# Side-chain swaps in a minibinder against a DUF1854 protein

The target is a DUF1854 domain-containing protein from the FCB group.

Target sequence: MIFIDPAAIRLERQENQPPTLILSGDRYLDIRIRQAFPLTAENVFVAFFDQEDQYLGIIMDPADLDGHSTQIINEEISWRYFIPQITQIKEIHDRGGKAIFVAVTDRGQLNISMRDLRASMVELSPNRILITDEYSNRYEIPDVDRLDRHSRRLIRRLI

Starting binder sequence: MRRRRPLRELSREEQRHILRVAFRYARGEGVDREIFVRELRKLRLTRKGLELLFDAFHELFGIPPEEGEEIIDETLA

Predicted structure:
Amino acid sequence: MIFIDPAAIRLERQENQPPTLILSGDRYLDIRIRQAFPLTAENVFVAFFDQEDQYLGIIMDPADLDGHSTQIINEEISWRYFIPQITQIKEIHDRGGKAIFVAVTDRGQLNISMRDLRASMVELSPNRILITDEYSNRYEIPDVDRLDRHSRRLIRRLI
Amino acid sequence: MRRRRPLRELSREEQRHILRVAFRYARGEGVDREIFVRELRKLRLTRKGLELLFDAFHELFGIPPEEGEEIIDETLA
């Protein structure tokens, strides 16, 4: 009973509004969508909550839904669990024992400050690196091999 | 002796199972603390893995963080 049958569920969304869940014919307005294990590899085990934050149910894999519903879920999860995606590393600077990456992300250029460079970088999977700055903000290199040559050289020297 | 593993190494089946166990525990539906600890031990997670897992259980099922820490300590004991 914990896992909703994908056939029983559909999502709708009007522009700039929270989504509506249609579950076995019942409509739940302005729902909230949460991933059980954010920061794991896949957007699986997705839970739905109503306006009062009451648990409605969980699905195993949003890809089992119709394509429109899947898109809504993926967009909502992307907004809720946003981690800036590093697309380029321009420079790495040492400032009095701190390391600073000048990085281009999908949210613009950022300076990422780290007290211990090697301890601040974790390989989540091959070529996928999570970076945590000195203020506990998180950034991701989704695939080191897809970085430009300059960025790739800079990062490969560190790992 | 098998090494402990991070949360990302759980299979989809293991994730499904432990979510079901935690849900029943949170609702008092046939899973007590002894059963919950036993099922968690089977996952062989690191402390960090268990902390992330209990972050999920708090977010989804309302298990209080302090209670989660107690269960983690028991699981790793």
């Amino acid at each position: 009973m914990i896992f909703i049958d994908p056939a029983a569920i559909r999502l709708e969304r009007q522009e700039n509004q929270p989504p509506t869940l249609i579950l076995s014919g019942d409509r739940y307005l302005d729902i909230r969508i949460r991933q059980a294990f954010p920061l794991t590899a896949e957007n699986v085990f997705v839970a739905f909550f109503d306006q009062e934050d009451q648990y409605l149910g969980i699905i195993m894999d949003p890809a089992d839904l119709d394509g429109h519903s899947t898109q809504i879920i993926n967009e909502e999860i992307s907004w809720r669990y946003f981690i800036p995606q590093i697309t380029q590393i321009k420079e790495i600077h040492d400032r009095g024992g701190k390391a600073i990456f000048v990085a281009v992300t999908d949210r613009g250029q950022l300076n990422i400050s780290m007290r211990d460079l090697r301890a601040s970088m974790v390989e989540l999977s091959p070529n996928r690196i999570l970076i945590t700055d000195e203020y506990s903000n998180r950034y991701e290199i989704p695939d080191v091999d897809r970085l430009d040559r300059h960025s790739r050289r800079l990062i490969r020297r560190l790992i | 002796m098998r090494r402990r593993r991070p949360l990302r190494e759980l299979s989809r089946e293991e994730q499904r199972h432990i979510l079901r166990v935690a849900f029943r525990y949170a609702r008092g539906e046939g899973v007590d603390r002894e059963i919950f600890v036993r099922e968690l031990r089977k996952l062989r997670l690191t402390r960090k893995g268990l902390e992330l897992l209990f972050d999920a259980f708090h977010e989804l099922f309302g298990i209080p963080p302090e209670e989660g820490e107690e269960i983690i300590d028991e699981t790793l004991a």

All structures and outcomes here are computed by a prediction model, not measured in an experiment.

## The acid on helix 3 and the face of helix 1

What does E59D do on the binder's third helix? The candidate ranks about the same as the start, which remains the working design. Binder Glu59 lies against target Arg34 and forms a salt bridge with it, whereas the shorter aspartate makes a backbone hydrogen bond to that residue. The two arrangements appear similarly useful.

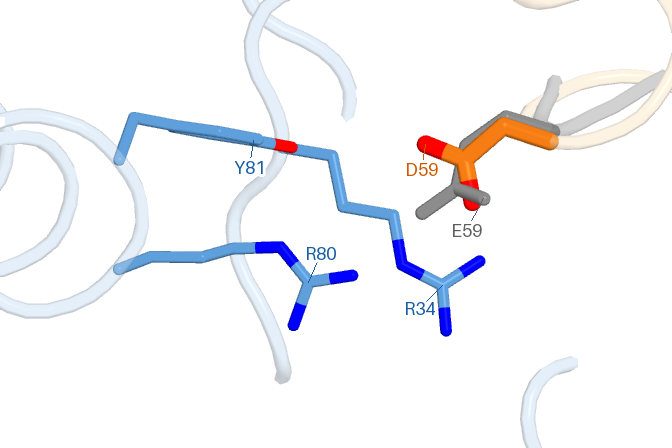
E59D beside target Arg34, Arg80 and Tyr81, with the old side chain gray, the new one orange and target residues blue. In every panel, a dashed line is a polar contact in that particular model; a bond that most other predictions lack is treated as absent in the text.

What if E59Q removes the charge instead? Predicted affinity holds about steady. Glutamine gives up the salt bridge to target Arg34 and only grazes target Phe49, suggesting that the bridge contributes little in the starting design.

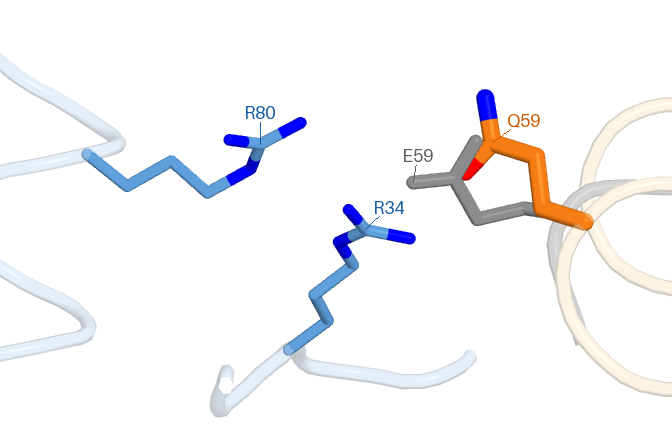
E59Q with target Arg34 and Arg80.

How does Q15Y+R16F+F23M fare on helix 1? It is about level by the score and is not kept. Binder Tyr15 retains target Phe37 and Phe45, reaches Ala41 and hydrogen-bonds to Thr40. Binder Phe16 covers target Phe3, Phe45 and Met60, as arginine did. Binder Met23 only brushes target Met1 and Ile2, where phenylalanine rested on Ile2 and Tyr55. Gains and losses may cancel.

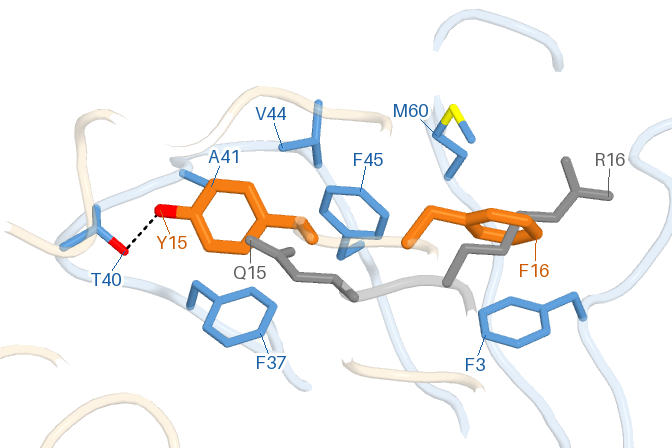
Q15Y+R16F among target Phe3, Phe37, Thr40, Ala41, Phe45 and Met60.

## The binder's loop and its two contact helices

What follows from R8Y, in the loop before helix 1? This candidate is predicted to bind more tightly and becomes the working design. Binder Arg8 has no stable partner on the target, while tyrosine lies along target Glu123, Leu124, Ser125 and Pro126. A flat ring probably covers this strand end better than a flexible, charged chain does.

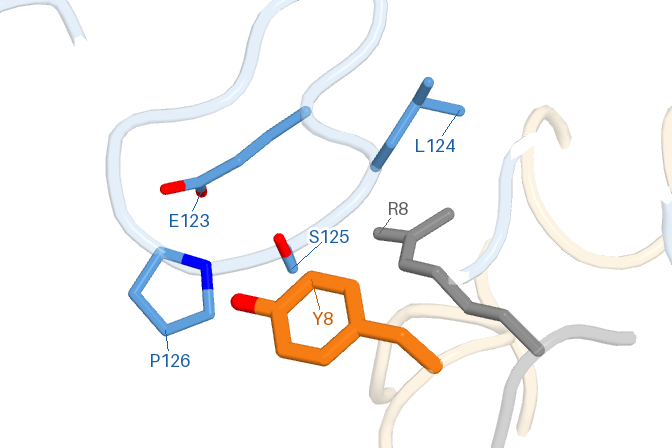
R8Y beside target Glu123, Leu124, Ser125 and Pro126.

With binder Tyr8 in place, what does R20E+L52Q do across helices 1 and 3? Predicted affinity rises sharply, and both swaps carry forward. Binder Glu20 settles against target Ile2, where arginine only skimmed Ile2 and Phe3. Binder Gln52, like the leucine before it, hardly reaches target Val122 and Leu124. An acid may suit the target's nearby amino terminus, but neither swap is tested alone.

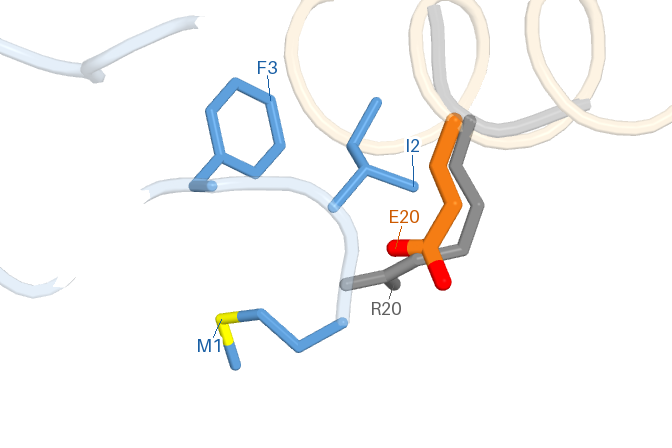
R20E near target Met1, Ile2 and Phe3.

How does L7F+L19M, in the loop and helix 1, compare? It ranks worse and is set aside. Binder position 7 still meets target Phe37, and position 19 still meets target Ala36, Phe37 and Phe45. Elsewhere some contacts form, while binder Gln15 leaves target Phe37 and binder Phe61 leaves target Tyr55. The new shapes may shift how the binder sits, even though both remain hydrophobic.

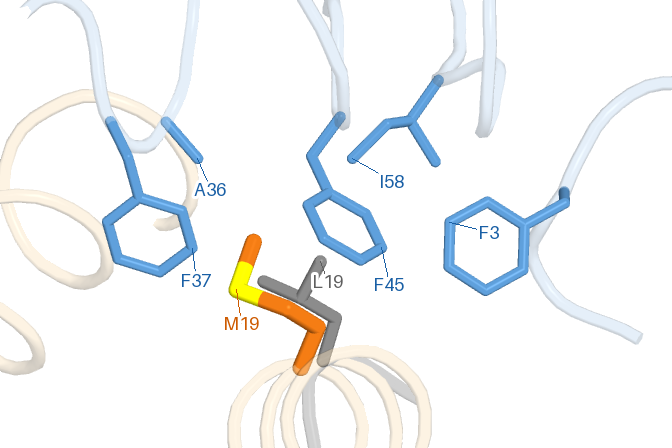
L19M among target Phe3, Ala36, Phe37, Phe45 and Ile58.

What comes of Q52L+A56G+L60V, all on helix 3? The candidate is superior by the score and becomes the working design. The binder's restored Leu52 rests on target Val122 and Leu124. Binder Gly56 only skims target Ala36 and Pro38, where alanine sat against Ala36 and Phe37. Binder Val60 keeps target Ala36 and trades Phe49 for Arg34 and Ala47.

Smaller side chains may let the helix settle differently, though credit belongs to the set. Binder Lys48 also gains target Ala119 and Val122, and binder Asp55 forms a salt bridge with target Arg138. Those contacts appear with L7F+L19M too, so they do not ensure improvement.

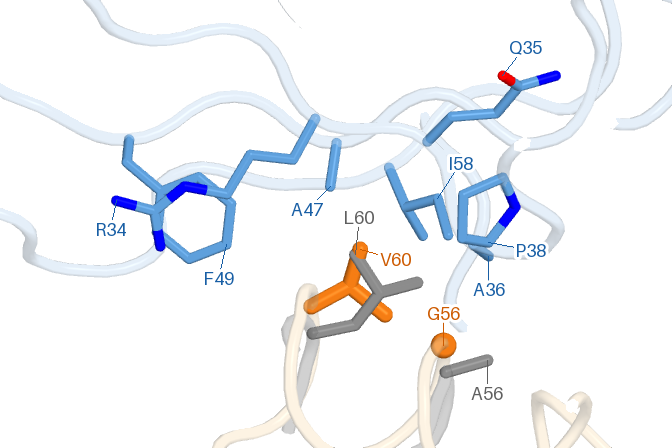
A56G+L60V with target Arg34, Ala36, Pro38, Ala47 and Phe49.

Does K48T+F57L, on the same helix, change the prediction? The rank hardly moves, and the working design stays. Binder Thr48 keeps target Val122 but loses lysine's contact with target Ala119, including a hydrogen bond to its backbone. Binder Leu57 just reaches target Ala36, where phenylalanine had no lasting contact. The hydrogen bond seems dispensable here.

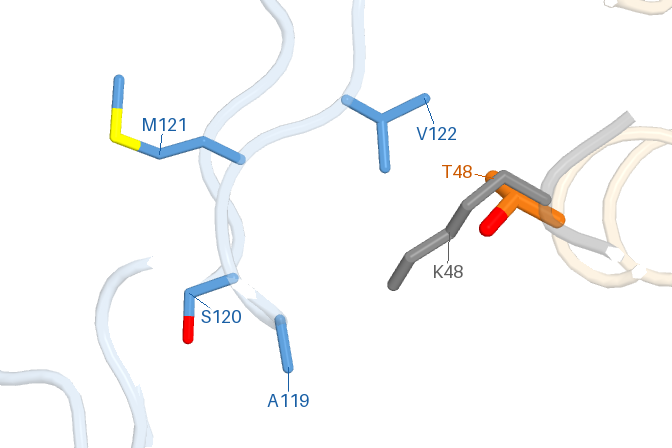
K48T beside target Ala119, Ser120, Met121 and Val122.

## The target's amino terminus and the surface around its Phe37

What happens with R16F+E20Y+F23K on helix 1? Predicted affinity falls steeply. All three binder positions keep their target partners, and Phe16 adds target Ile2, so the contacts do not explain the drop. Since R16F appears in an earlier neutral candidate, plausible causes are losing the binder's acid at 20 or placing a charged lysine against target Ile2 and Tyr55.

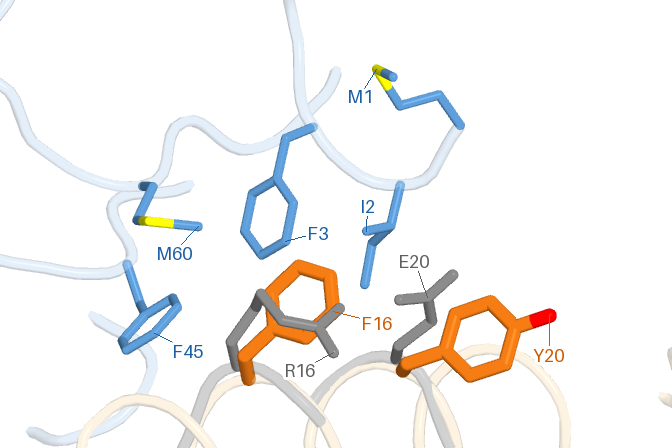
R16F+E20Y with target Met1, Ile2, Phe3, Phe45 and Met60.

Where does Y8M+Q15R+V60L, spanning the loop and both helices, land? By the model, it is less likely to bind. Binder Met8 gains target Thr40 but loses Glu123 and Pro126. Binder Arg15 adds hydrogen bonds to target Thr40, and binder Leu60 adds target Gln35. These additions apparently fail to compensate, perhaps because the tyrosine ring is gone.

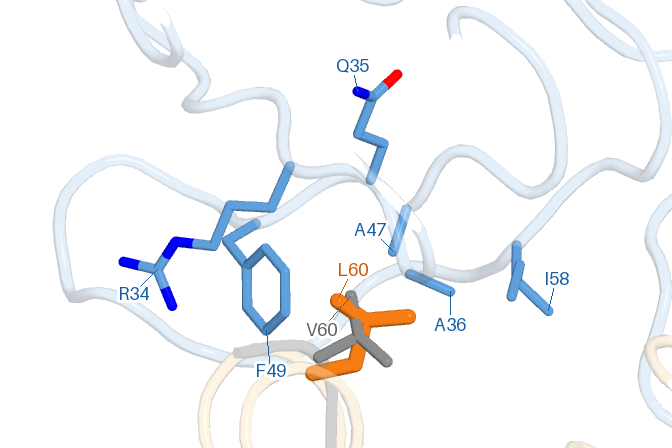
V60L among target Arg34, Gln35, Ala36, Ala47, Phe49 and Ile58.

What about L19H+E59L, one swap on each contact helix? This candidate ranks far worse. The model cannot place it reliably, so only the old contacts offer clues. Binder Leu19 sits on target Ala36, Phe37 and Phe45, a nonpolar patch that probably suits histidine poorly. In the working design, binder Glu59 forms a salt bridge with target Arg80 and a hydrogen bond with target Tyr81, and leucine can make neither.

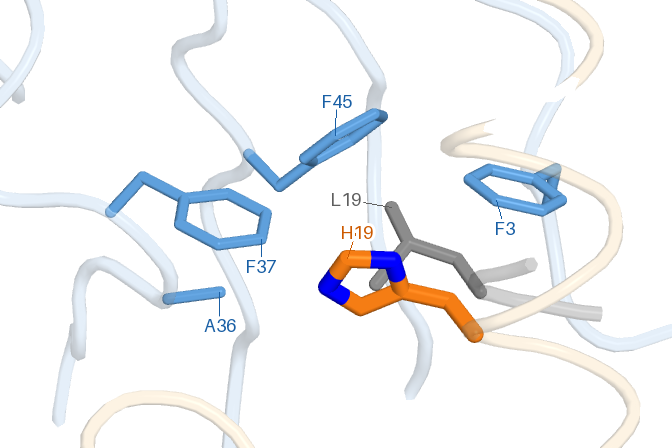
L19H with target Phe3, Ala36, Phe37 and Phe45.

How does the model treat Y8H+Q15I+L53Y? It predicts much weaker binding. Binder His8 keeps target Ser125 and Pro126 but loses Glu123 and Leu124. Binder Ile15 and, on helix 3, Tyr53 keep their predecessors' partners, including target Phe37, which binder Leu7 now leaves. Reduced coverage by the loop and crowding around that target ring could both contribute.

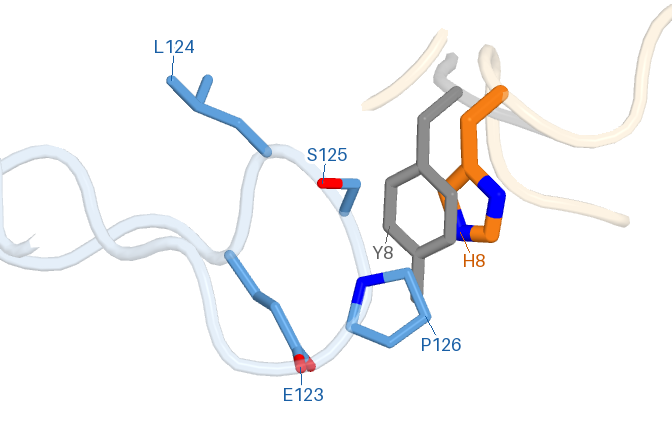
Y8H beside target Glu123, Leu124, Ser125 and Pro126.

What is the effect of enlarging three side chains with L7F+F23Y+V60W? The result is far inferior by the score. Binder Trp60 spreads onto additional target residues, including Phe45, Phe49 and Ile58, and binder Phe7 adds target Thr40. Binder Tyr23 and Glu20 both move from target Ile2 to Met1. The bulk may displace helix 1, so touching more of the target need not mean fitting it better.

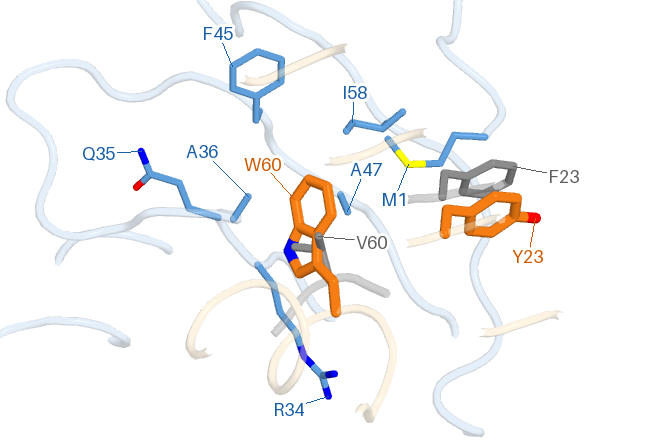
F23Y+V60W with target Met1, Arg34, Ala36, Phe45, Ala47 and Ile58.

## Helix 3, the target's Val122 strand and flanking sites

How does F23W+K48M compare with the working design? It is predicted to bind more weakly. Binder Trp23 keeps target Ile2 and Tyr55, while binder Met48 keeps target Val122 without the hydrogen bond to Ala119. The Thr48 candidate loses that bond at no evident cost, so the larger ring, or binder Glu59 losing its hydrogen bond to target Tyr81, may matter more.

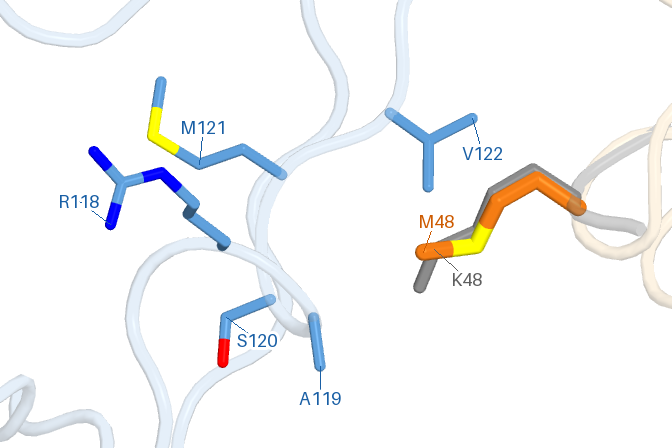
K48M beside target Arg118, Ala119, Met121 and Val122.

And K48Q alone? Predicted affinity is essentially unchanged, so lysine stays. Glutamine retains target Val122 and hydrogen-bonds to the backbone of target Arg118 and Met121 instead of Ala119. This stretch of backbone seems to accept a neutral donor as readily as a charged one.

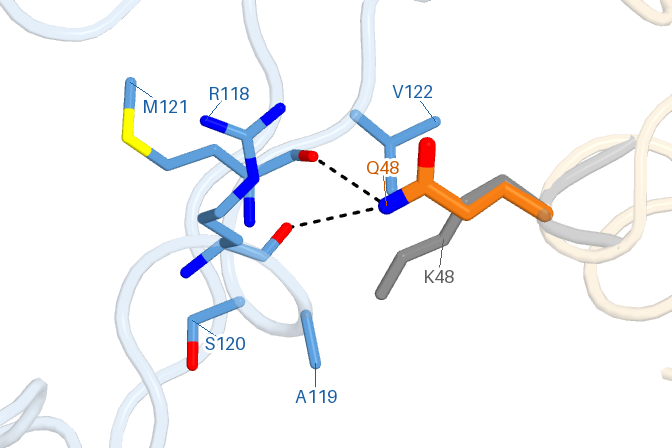
K48Q beside target Arg118, Ala119, Met121 and Val122.

What does F23I+K48E+G56D bring? The candidate ranks worse. Binder Ile23 trades target Tyr55 for Ile58, binder Glu48 has no lasting target contact, and binder Asp56 lies against target Pro38. Glutamate cannot donate lysine's hydrogen bond, and aspartate puts charge beside a nonpolar ring, but any of the three swaps could be responsible.

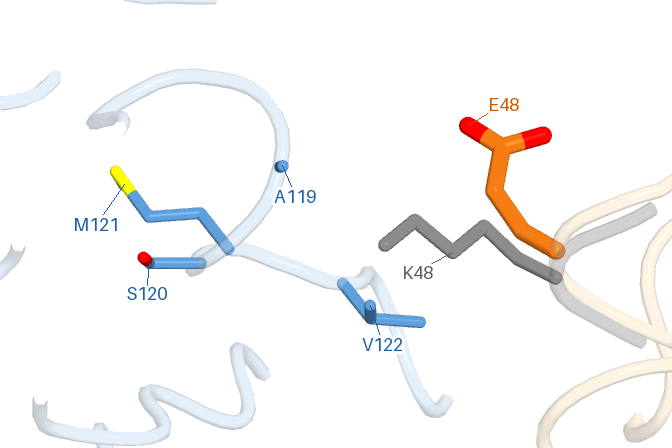
K48E with target Ala119, Ser120, Met121 and Val122.

Does moving a side-chain branch, as in L52I, make a difference? Predicted affinity falls. Binder Leu52 rests against target Val122 and Leu124, whereas isoleucine only grazes those two and Pro38. Branching nearer the backbone probably leaves less bulk where the strand can meet it.

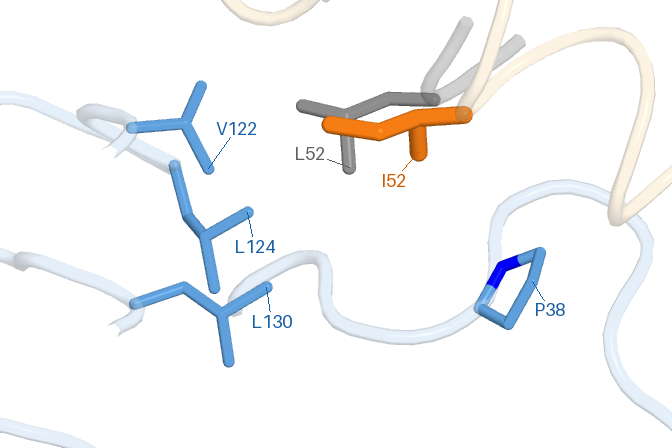
L52I among target Pro38, Val122, Leu124 and Leu130.

What results from L7R+Y8R+E59D, in the loop and helix 3? The model finds it less likely to bind. Binder Arg7 leaves target Phe37 and only skims the Val122 strand, while binder Arg8 loses the contacts tyrosine made. Binder Asp59 retains target Arg34, Arg80 and Tyr81. As E59D alone is neutral in the starting design, the loop swaps are the likelier cause.

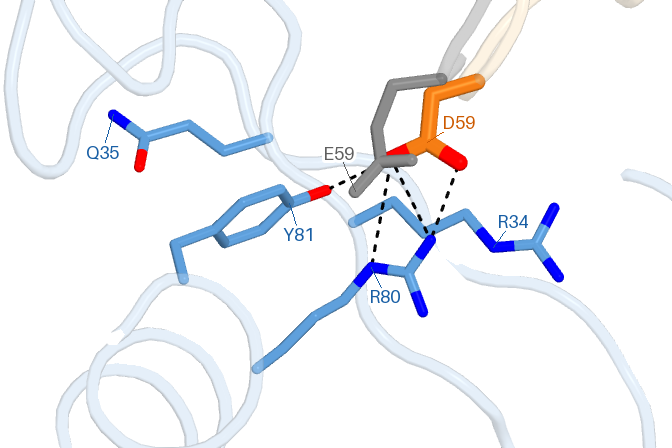
E59D with target Arg34, Gln35, Arg80 and Tyr81.

## The whole interface

The best design overall carries R8Y+R20E+A56G+L60V. It ranks far better than the start, and its interface is predicted with confidence.

Final binder sequence: MRRRRPLYELSREEQRHILEVAFRYARGEGVDREIFVRELRKLRLTRKGLELLFDGFHEVFGIPPEEGEEIIDETLA

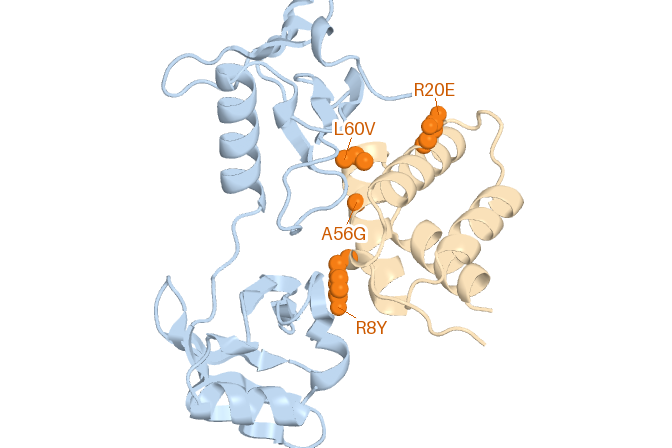
The final complex, with the target pale blue, the binder pale orange and side chains that differ from the start as orange spheres.

The predictions favor a binder that covers two largely nonpolar areas of this target. Along the target's Val122 to Pro126 stretch, single swaps support binder Tyr8 over arginine and Leu52 over isoleucine. Around target Phe37 and Phe45, binder Leu7, Leu19 and Leu53 supply aliphatic surface, flanked by Arg12, Gln15 and Arg16.

Combined swaps give less direct support to binder Glu20 and Phe23 beside target Ile2, and to small residues, binder Gly56 and Val60, near target Ala36. Binder Arg12, Asp55 and Glu59 form salt bridges with target Glu42, Arg138 and Arg80, respectively, although position 59 tolerates aspartate or glutamine in the starting design. Binder position 48 does about equally well with lysine or glutamine.

The predictions disfavor candidates that remove the binder's Tyr8, put polar or charged groups at its positions 7, 19, 23 or 56, or add bulk at 7, 23 or 60. These warnings come mostly from grouped swaps, so they apply most firmly to the combinations tried.